# Designing a minibinder against enamine deaminase RidA

The target is enamine deaminase RidA from Alphaproteobacteria: MKRTEETILKIHNPHTIAPPVAFYSQGIEVPAGARTLHIAGVLGVMPEGTMPIGFEAQHLQIWLNVIEILKSADMDVSDLVRLNVFSLDPSDVFMVSEGRQRFLNGHKPVSTYLAIKGLARPEFLVEMDAVAVKVD

The starting binder is: SEISRAVVRLALRLDDYFGLESLDLGRFVSAATQLPKQGLPLPPSVYRAADNDNVTAEESLDLLREIADAPALSEEAREAARTLIERAEERAQ

The predicted pose of the binder on its target:
């Protein structure tokens, strides 16, 4: 018997504060007993160690890598509860937003985007970490 | 960059139409973006398609075929494009 095609986490966007300014939820409540996957900072590196050139290509590869990490834990993007995205140019935020819309299929994790001074190496243009939860 | 954007948009359209594997998409995108050091451009049609919202599945495959046949591109990029063509044709059956 199939019991759980989807798990719906409780979302908190209170009307007593300004609404979200982008594609995200303000708070997500996780129930007791959920298993948690912490995803370390992911770079746009291919399995064989090469890295595509350019923000757009690195950003795509990050999403592909995150999806593979989720699969390894028997999860998918609907299980994401938090994303943190770091890049070098504030104007990247528009492409970051496009990536969220494309890959999340309407799902809205809590999210932070920062343009920062630098990543660990100069060829790294973008990095993402995340948390996923699933009630099995 | 304009190259990175054009390559990614083509890859994502192909994935939308055909449901391609992440590894195949990543290999194509990585290989096709290595061109900046050589200064060799993508076919002009690939750049034009990046801003066209109405590129069909057949047109997307034709763009990939142009990449696969472009002598100015690395063998790695051409081979990765041929792999995507093969996978897309398998999925279209």

Every structure and every effect on binding described here comes from computation, not experiment.

## 1. Ser30 to Asn

Is the effect of Ser30 to Asn on affinity positive, negative, or null? Positive, the prediction says. In the binder's second helix, Ser30 rests against the target's loop residues Met46 and Pro52. Asn keeps those contacts and adds a hydrogen bond to target Thr50, probably because its amide reaches farther than a serine hydroxyl. This design becomes the baseline.

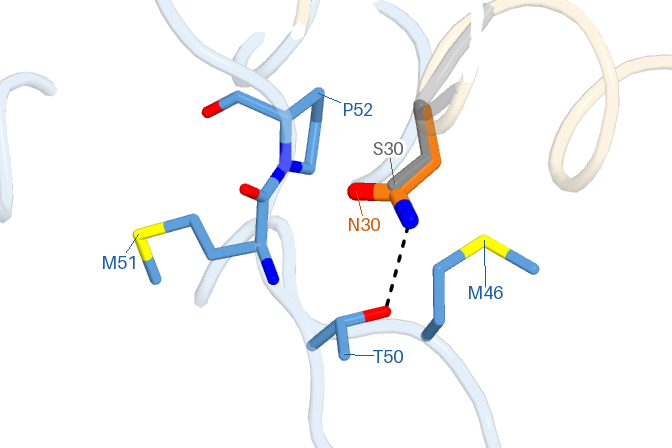
Ser30 to Asn beside target Met46, Thr50, Met51 and Pro52, with the old side chain gray, the new one orange and target residues blue. Each close-up shows one of several predicted models, with close polar atoms joined by dashes; the text follows the consensus of the predictions, so the two can differ.

## 2. Leu12 to Lys

If we introduce Leu12 to Lys, should we expect the binder to improve? No, expect a steep decline. Leu12, in the first helix, lies against target Leu60 and Arg102, whereas the Lys design cannot be placed reliably. Losing leucine's hydrophobic shape and putting a positive charge near arginine may both hurt.

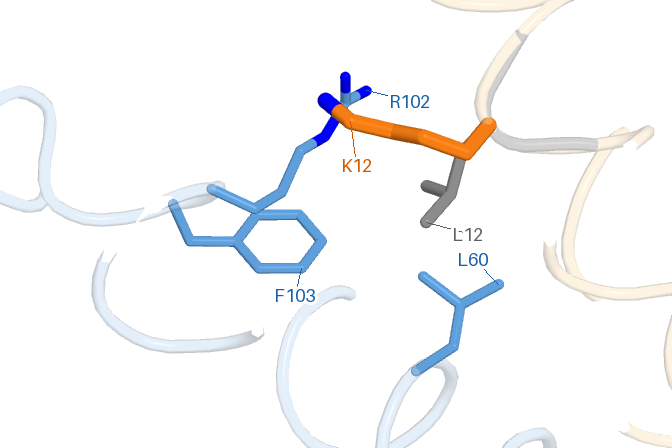
Leu12 to Lys, laid onto the earlier pose, with target Leu60, Arg102 and Phe103.

## 3. Asp16 to Glu

With Asp16 to Glu, does the binder still hold the target as well? No, its predicted hold is far weaker. Either acid forms a salt bridge from the first helix to target Arg102, but with Glu, binder Leu12 loses touch with target Leu60. Accommodating the longer side chain may disturb the neighboring packing.

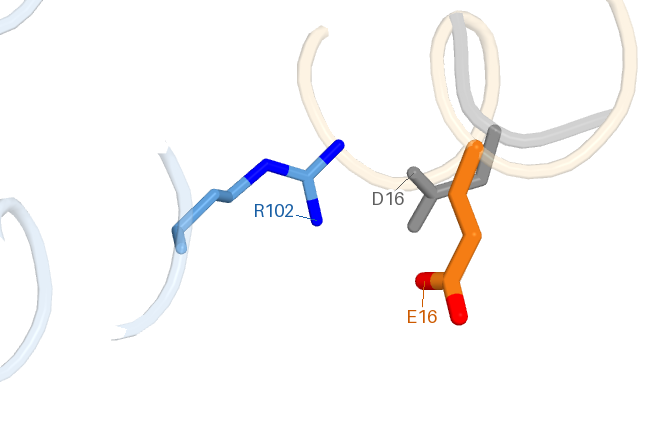
Asp16 to Glu beside target Arg102.

## 4. Leu12 to Glu

Does Leu12 to Glu leave less affinity than the baseline has? Yes, far less is predicted. Leucine's packing against target Leu60 and Arg102 gives way to an uncertain binding arrangement. An acid might seem a natural partner for arginine, but both charges fare badly here, suggesting that leucine's nonpolar fit is what matters.

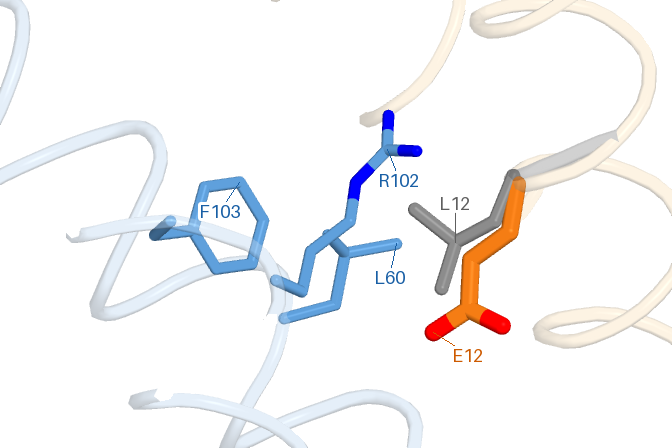
Leu12 to Glu, laid onto the earlier pose, with target Leu60, Arg102 and Phe103.

## 5. Val29 to His

What happens to binding if we go with Val29 to His? It is predicted to weaken sharply. Val29, in the second helix, sits against Ala57 on a target helix, and with His no dependable complex emerges. A bulky, polar ring probably cannot fit where valine approaches the small alanine.

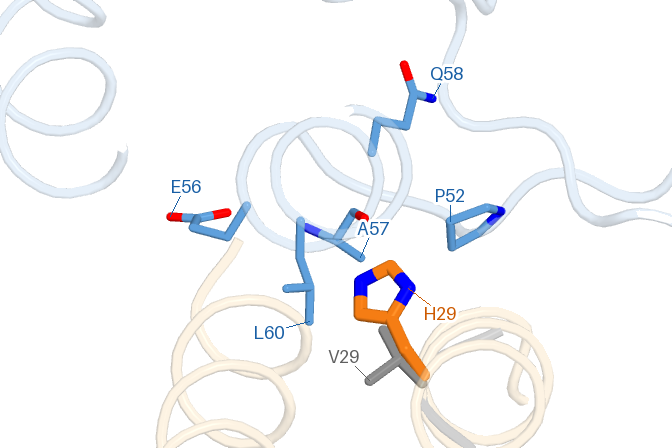
Val29 to His, laid onto the earlier pose, with target Pro52, Glu56, Ala57 and Leu60.

## 6. Ser22 to Thr

Would we welcome or regret ordering Ser22 to Thr? Likely welcome it, since predicted binding improves. This second-helix position keeps its contact with target Leu64 and gains a hydrogen bond to target Glu68, while binder Val29 picks up target Leu60. Threonine's extra methyl may help orient the hydroxyl. Thr22 joins Asn30 in the baseline.

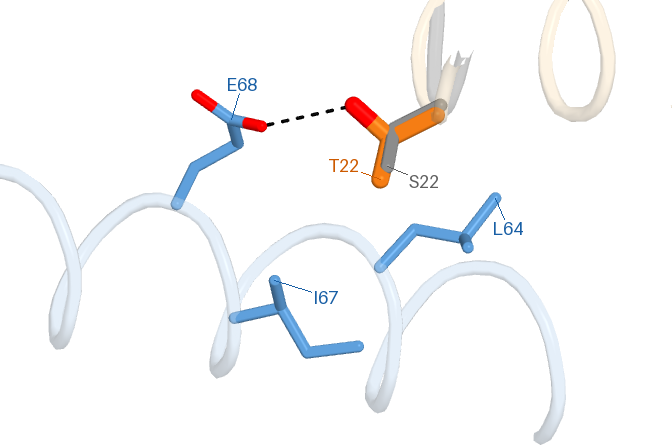
Ser22 to Thr beside target Leu64, Ile67 and Glu68.

## 7. Arg5 to Lys

Does Arg5 to Lys move affinity up, down, or nowhere? Essentially nowhere, as computed. Both side chains lean from the first helix onto target Glu56, and both are long and positively charged, which may make them interchangeable here. The baseline keeps Arg5.

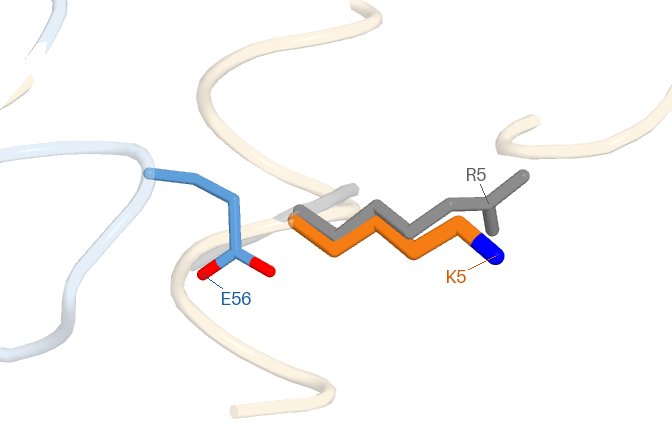
Arg5 to Lys beside target Glu56.

## 8. Asp16 to Glu, with Thr22 present

Should we expect Asp16 to Glu to improve the present baseline? No, expect a decline. The salt bridge to target Arg102 again survives. Elsewhere, binder Arg9 gains a salt bridge to target Glu98, while binder Arg27 loses one to target Glu48. In both backgrounds, the shorter acid seems to suit the surrounding interface better.

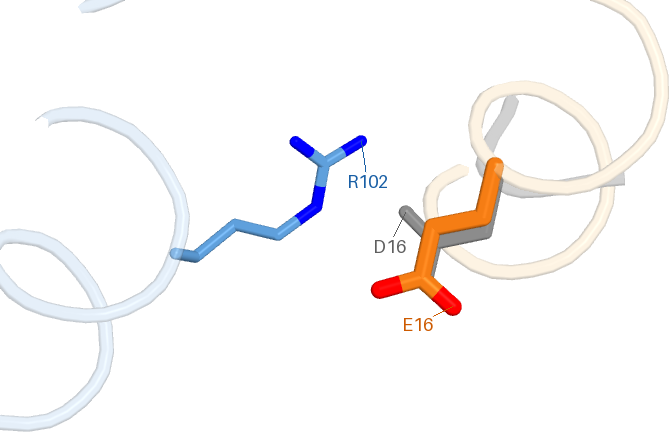
Asp16 to Glu in the Thr22 design, beside target Arg102.

## 9. Thr22 to Tyr

Does the Thr22 to Tyr design hold on as well as before? No, its modelled grip is much weaker. Tyr lies against target Leu64 and Ile67 but gives up threonine's hydrogen bond to Glu68, and binder Val29 loses target Leu60. Tyrosine also has a hydroxyl, but its large ring probably carries that group out of position.

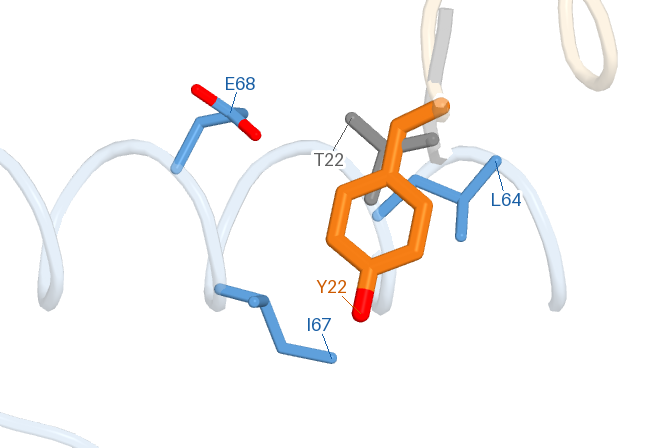
Thr22 to Tyr beside target Leu64, Ile67 and Glu68.

## 10. Gly26 to Ser

Does Gly26 to Ser leave more or less affinity than the baseline has? Much less, by prediction. Gly26, in the second helix, only grazes target Met46, Gln61 and Leu64. Ser contacts Met46 and hydrogen-bonds to Gln61, but the binder's Thr22 and Arg27 lose their polar links to target Glu68 and Glu48, respectively. Even a small side chain may wedge these surfaces apart.

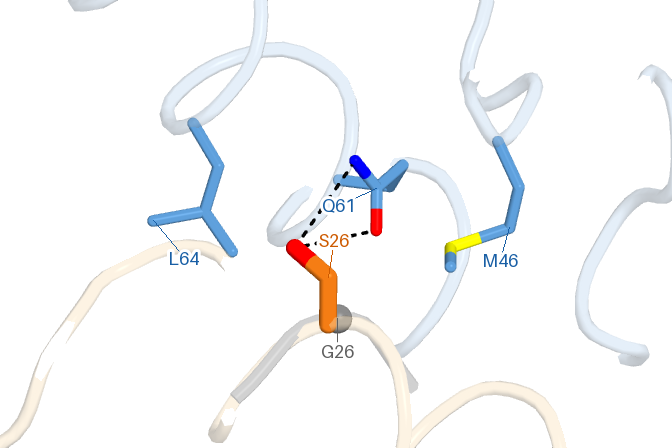
Gly26 to Ser beside target Met46, Gln61 and Leu64.

## 11. Leu25 to Phe

What does Leu25 to Phe do to binding? Computed binding drops steeply. Leu25, in the second helix, scarcely reaches target Leu64. Phe makes fuller contact with it, yet the salt bridge between binder Arg27 and target Glu48 disappears. The ring may shift the helix, offsetting any benefit from hydrophobic contact.

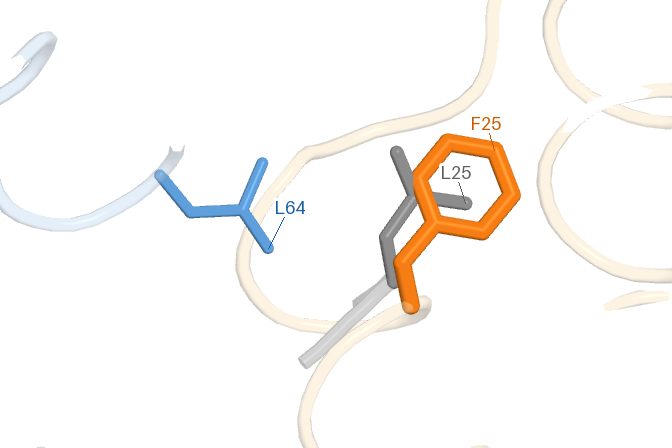
Leu25 to Phe beside target Leu64.

## 12. Ser4 to Trp

Would we welcome or regret ordering Ser4 to Trp? Likely regret it, since predicted binding is far worse. From the first helix, Ser4 nestles against target Gly54 and Glu56, hydrogen-bonding to the Glu56 side chain and the backbone of Glu56 and Ala57. With Trp, the binder's placement becomes uncertain. The large indole presumably neither fits nor replaces those bonds.

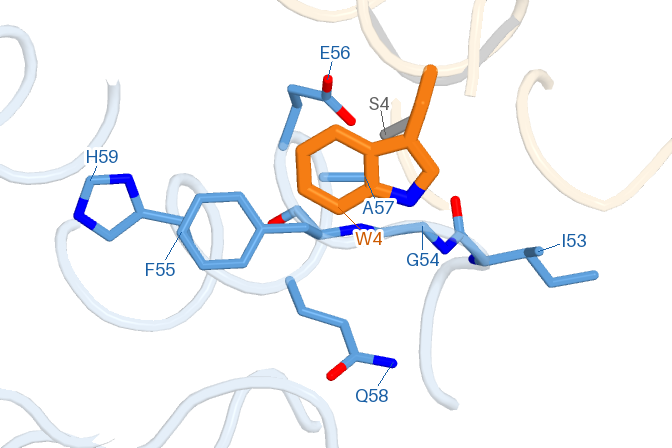
Ser4 to Trp, laid onto the earlier pose, with target Ile53 through His59.

## 13. Leu12 to Ile

Is the effect of Leu12 to Ile positive, negative, or null? Strongly negative, in the prediction. In this baseline, Leu12 only brushes target Leu60, Arg102 and Phe103. Ile settles against Arg102, and binder Glu76 comes near the like-charged target Glu48. These contacts do not fully explain so large a loss, but leucine's shape appears to matter beyond its hydrophobicity.

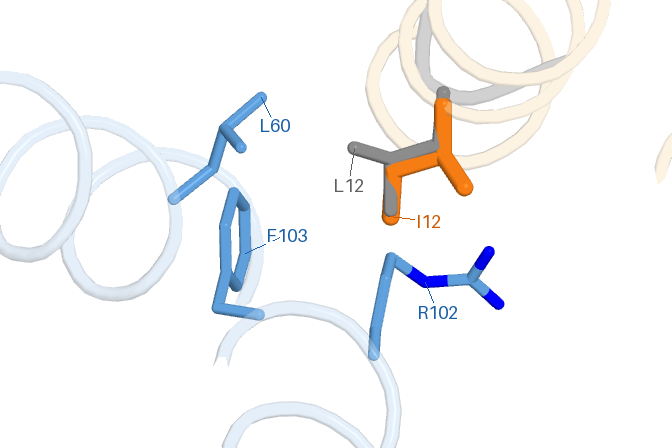
Leu12 to Ile beside target Leu60, Arg102 and Phe103.

## 14. Thr33 to Val

If we introduce Thr33 to Val, should we expect improvement? No, expect weaker binding. Thr33, in the second helix, touches target Ile53 and hydrogen-bonds to its backbone. Val, similar in shape but lacking the hydroxyl, contacts target Pro52 and Ala57 instead. Binder Ser4 also loses its bond to the backbone of target Glu56. The missing hydrogen bonds plausibly explain the decline.

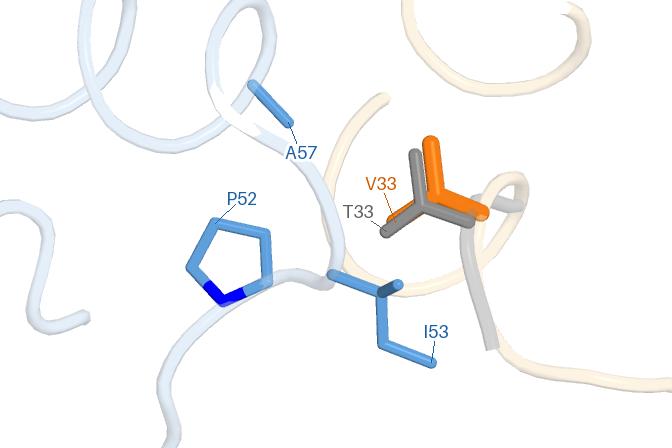
Thr33 to Val beside target Pro52, Ile53 and Ala57.

## 15. Arg27 to Pro

With Arg27 to Pro, does the binder hold on as well? No, it is predicted to hold far less well. Arg27 lies along target Met46 and pairs with Glu48, while the Pro design finds no convincing position. Proline removes the charge and, lacking a backbone amide hydrogen, probably distorts the second helix too.

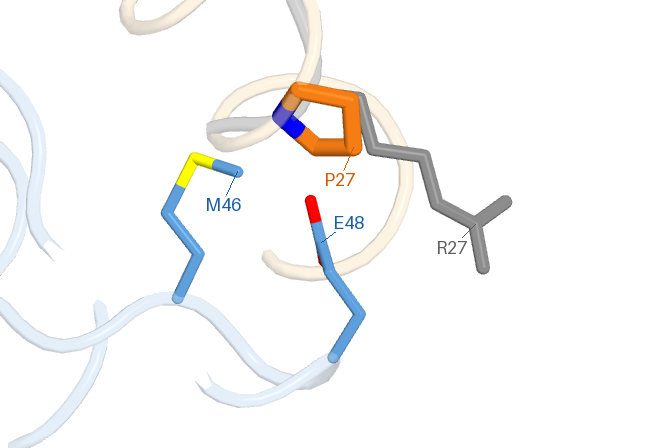
Arg27 to Pro, laid onto the earlier pose, with target Met46 and Glu48.

## 16. Pro36 to Glu

Does Pro36 to Glu leave more or less affinity than the baseline has? More, by prediction. Pro36 has no consistent target contact, Glu only skims target Ile53, and binder Val29 loses target Leu60, so the contacts do not explain the gain. Removing proline may steady the second helix. Glu36 enters the baseline.

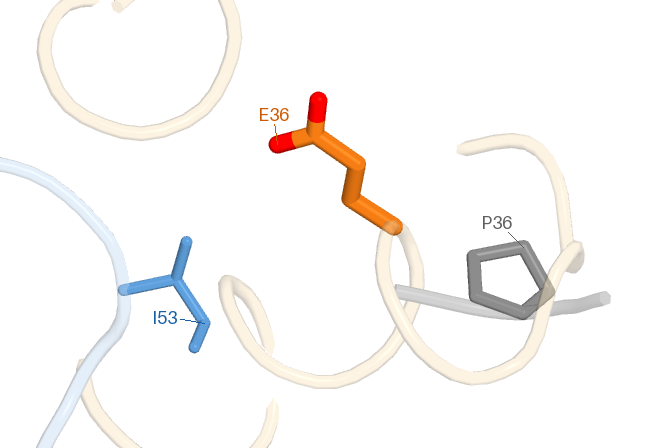
Pro36 to Glu beside target Ile53, with the old binder laid onto the new pose.

## 17. Asn30 to Leu

What happens to binding with Asn30 to Leu? It is predicted to get much weaker. Leu spreads across target Met46, Thr50, Met51 and Pro52 but cannot make asparagine's hydrogen bond to Thr50, and binder Gln34 loses its packing against target Ile53. This loop seems to prefer a polar partner here over broader hydrophobic contact.

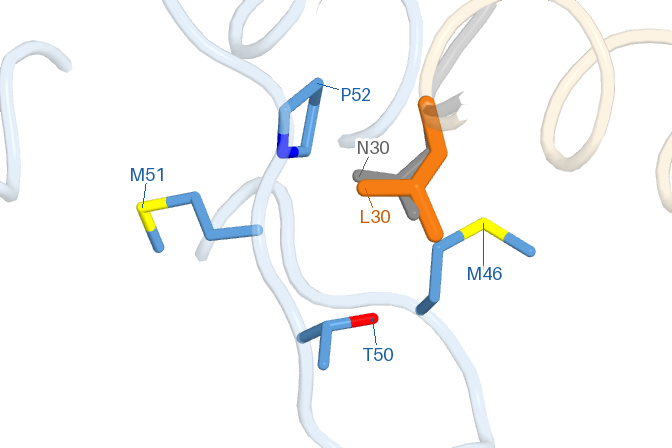
Asn30 to Leu beside target Met46, Thr50, Met51 and Pro52.

## What this target wants from a binder

The best design combines Ser30 to Asn, Ser22 to Thr and Pro36 to Glu. Its interface is confidently modelled, and its predicted binding is far better than the starting binder's.

Its sequence is: SEISRAVVRLALRLDDYFGLETLDLGRFVNAATQLEKQGLPLPPSVYRAADNDNVTAEESLDLLREIADAPALSEEAREAARTLIERAEERAQ

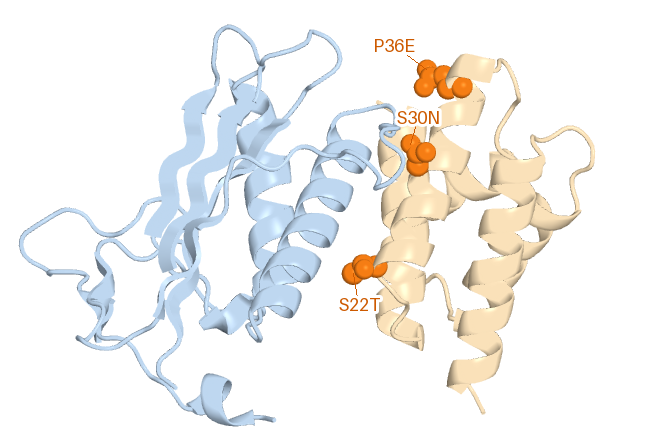
The whole final complex, with the target pale blue, the binder pale orange and the side chains that differ from the start as orange spheres.

The predictions favor compact hydrogen-bonding side chains on the binder: Ser4 at target Glu56 and Ala57, Thr22 at Glu68, Asn30 at Thr50, and Thr33 at the Ile53 backbone. They also favor keeping the binder's small, nonpolar Val29 against target Ala57, Leu12 and the short acid Asp16 by Arg102, and Arg27 along Met46. Binder position 5 accepts Arg or Lys, and position 36 does better with Glu than Pro. Binder Ser1, Val8, Asp15 and Gln34 also contact the target, but their alternatives are untested.

The predictions disfavor added bulk at binder positions 4, 25, 26 and 29, an aromatic ring at 22, charge or isoleucine at 12, a longer acid at 16, proline at 27, and nonpolar replacements at 30 and 33. Judge each substitution across the whole interface, because a contact gained locally often comes with another lost elsewhere.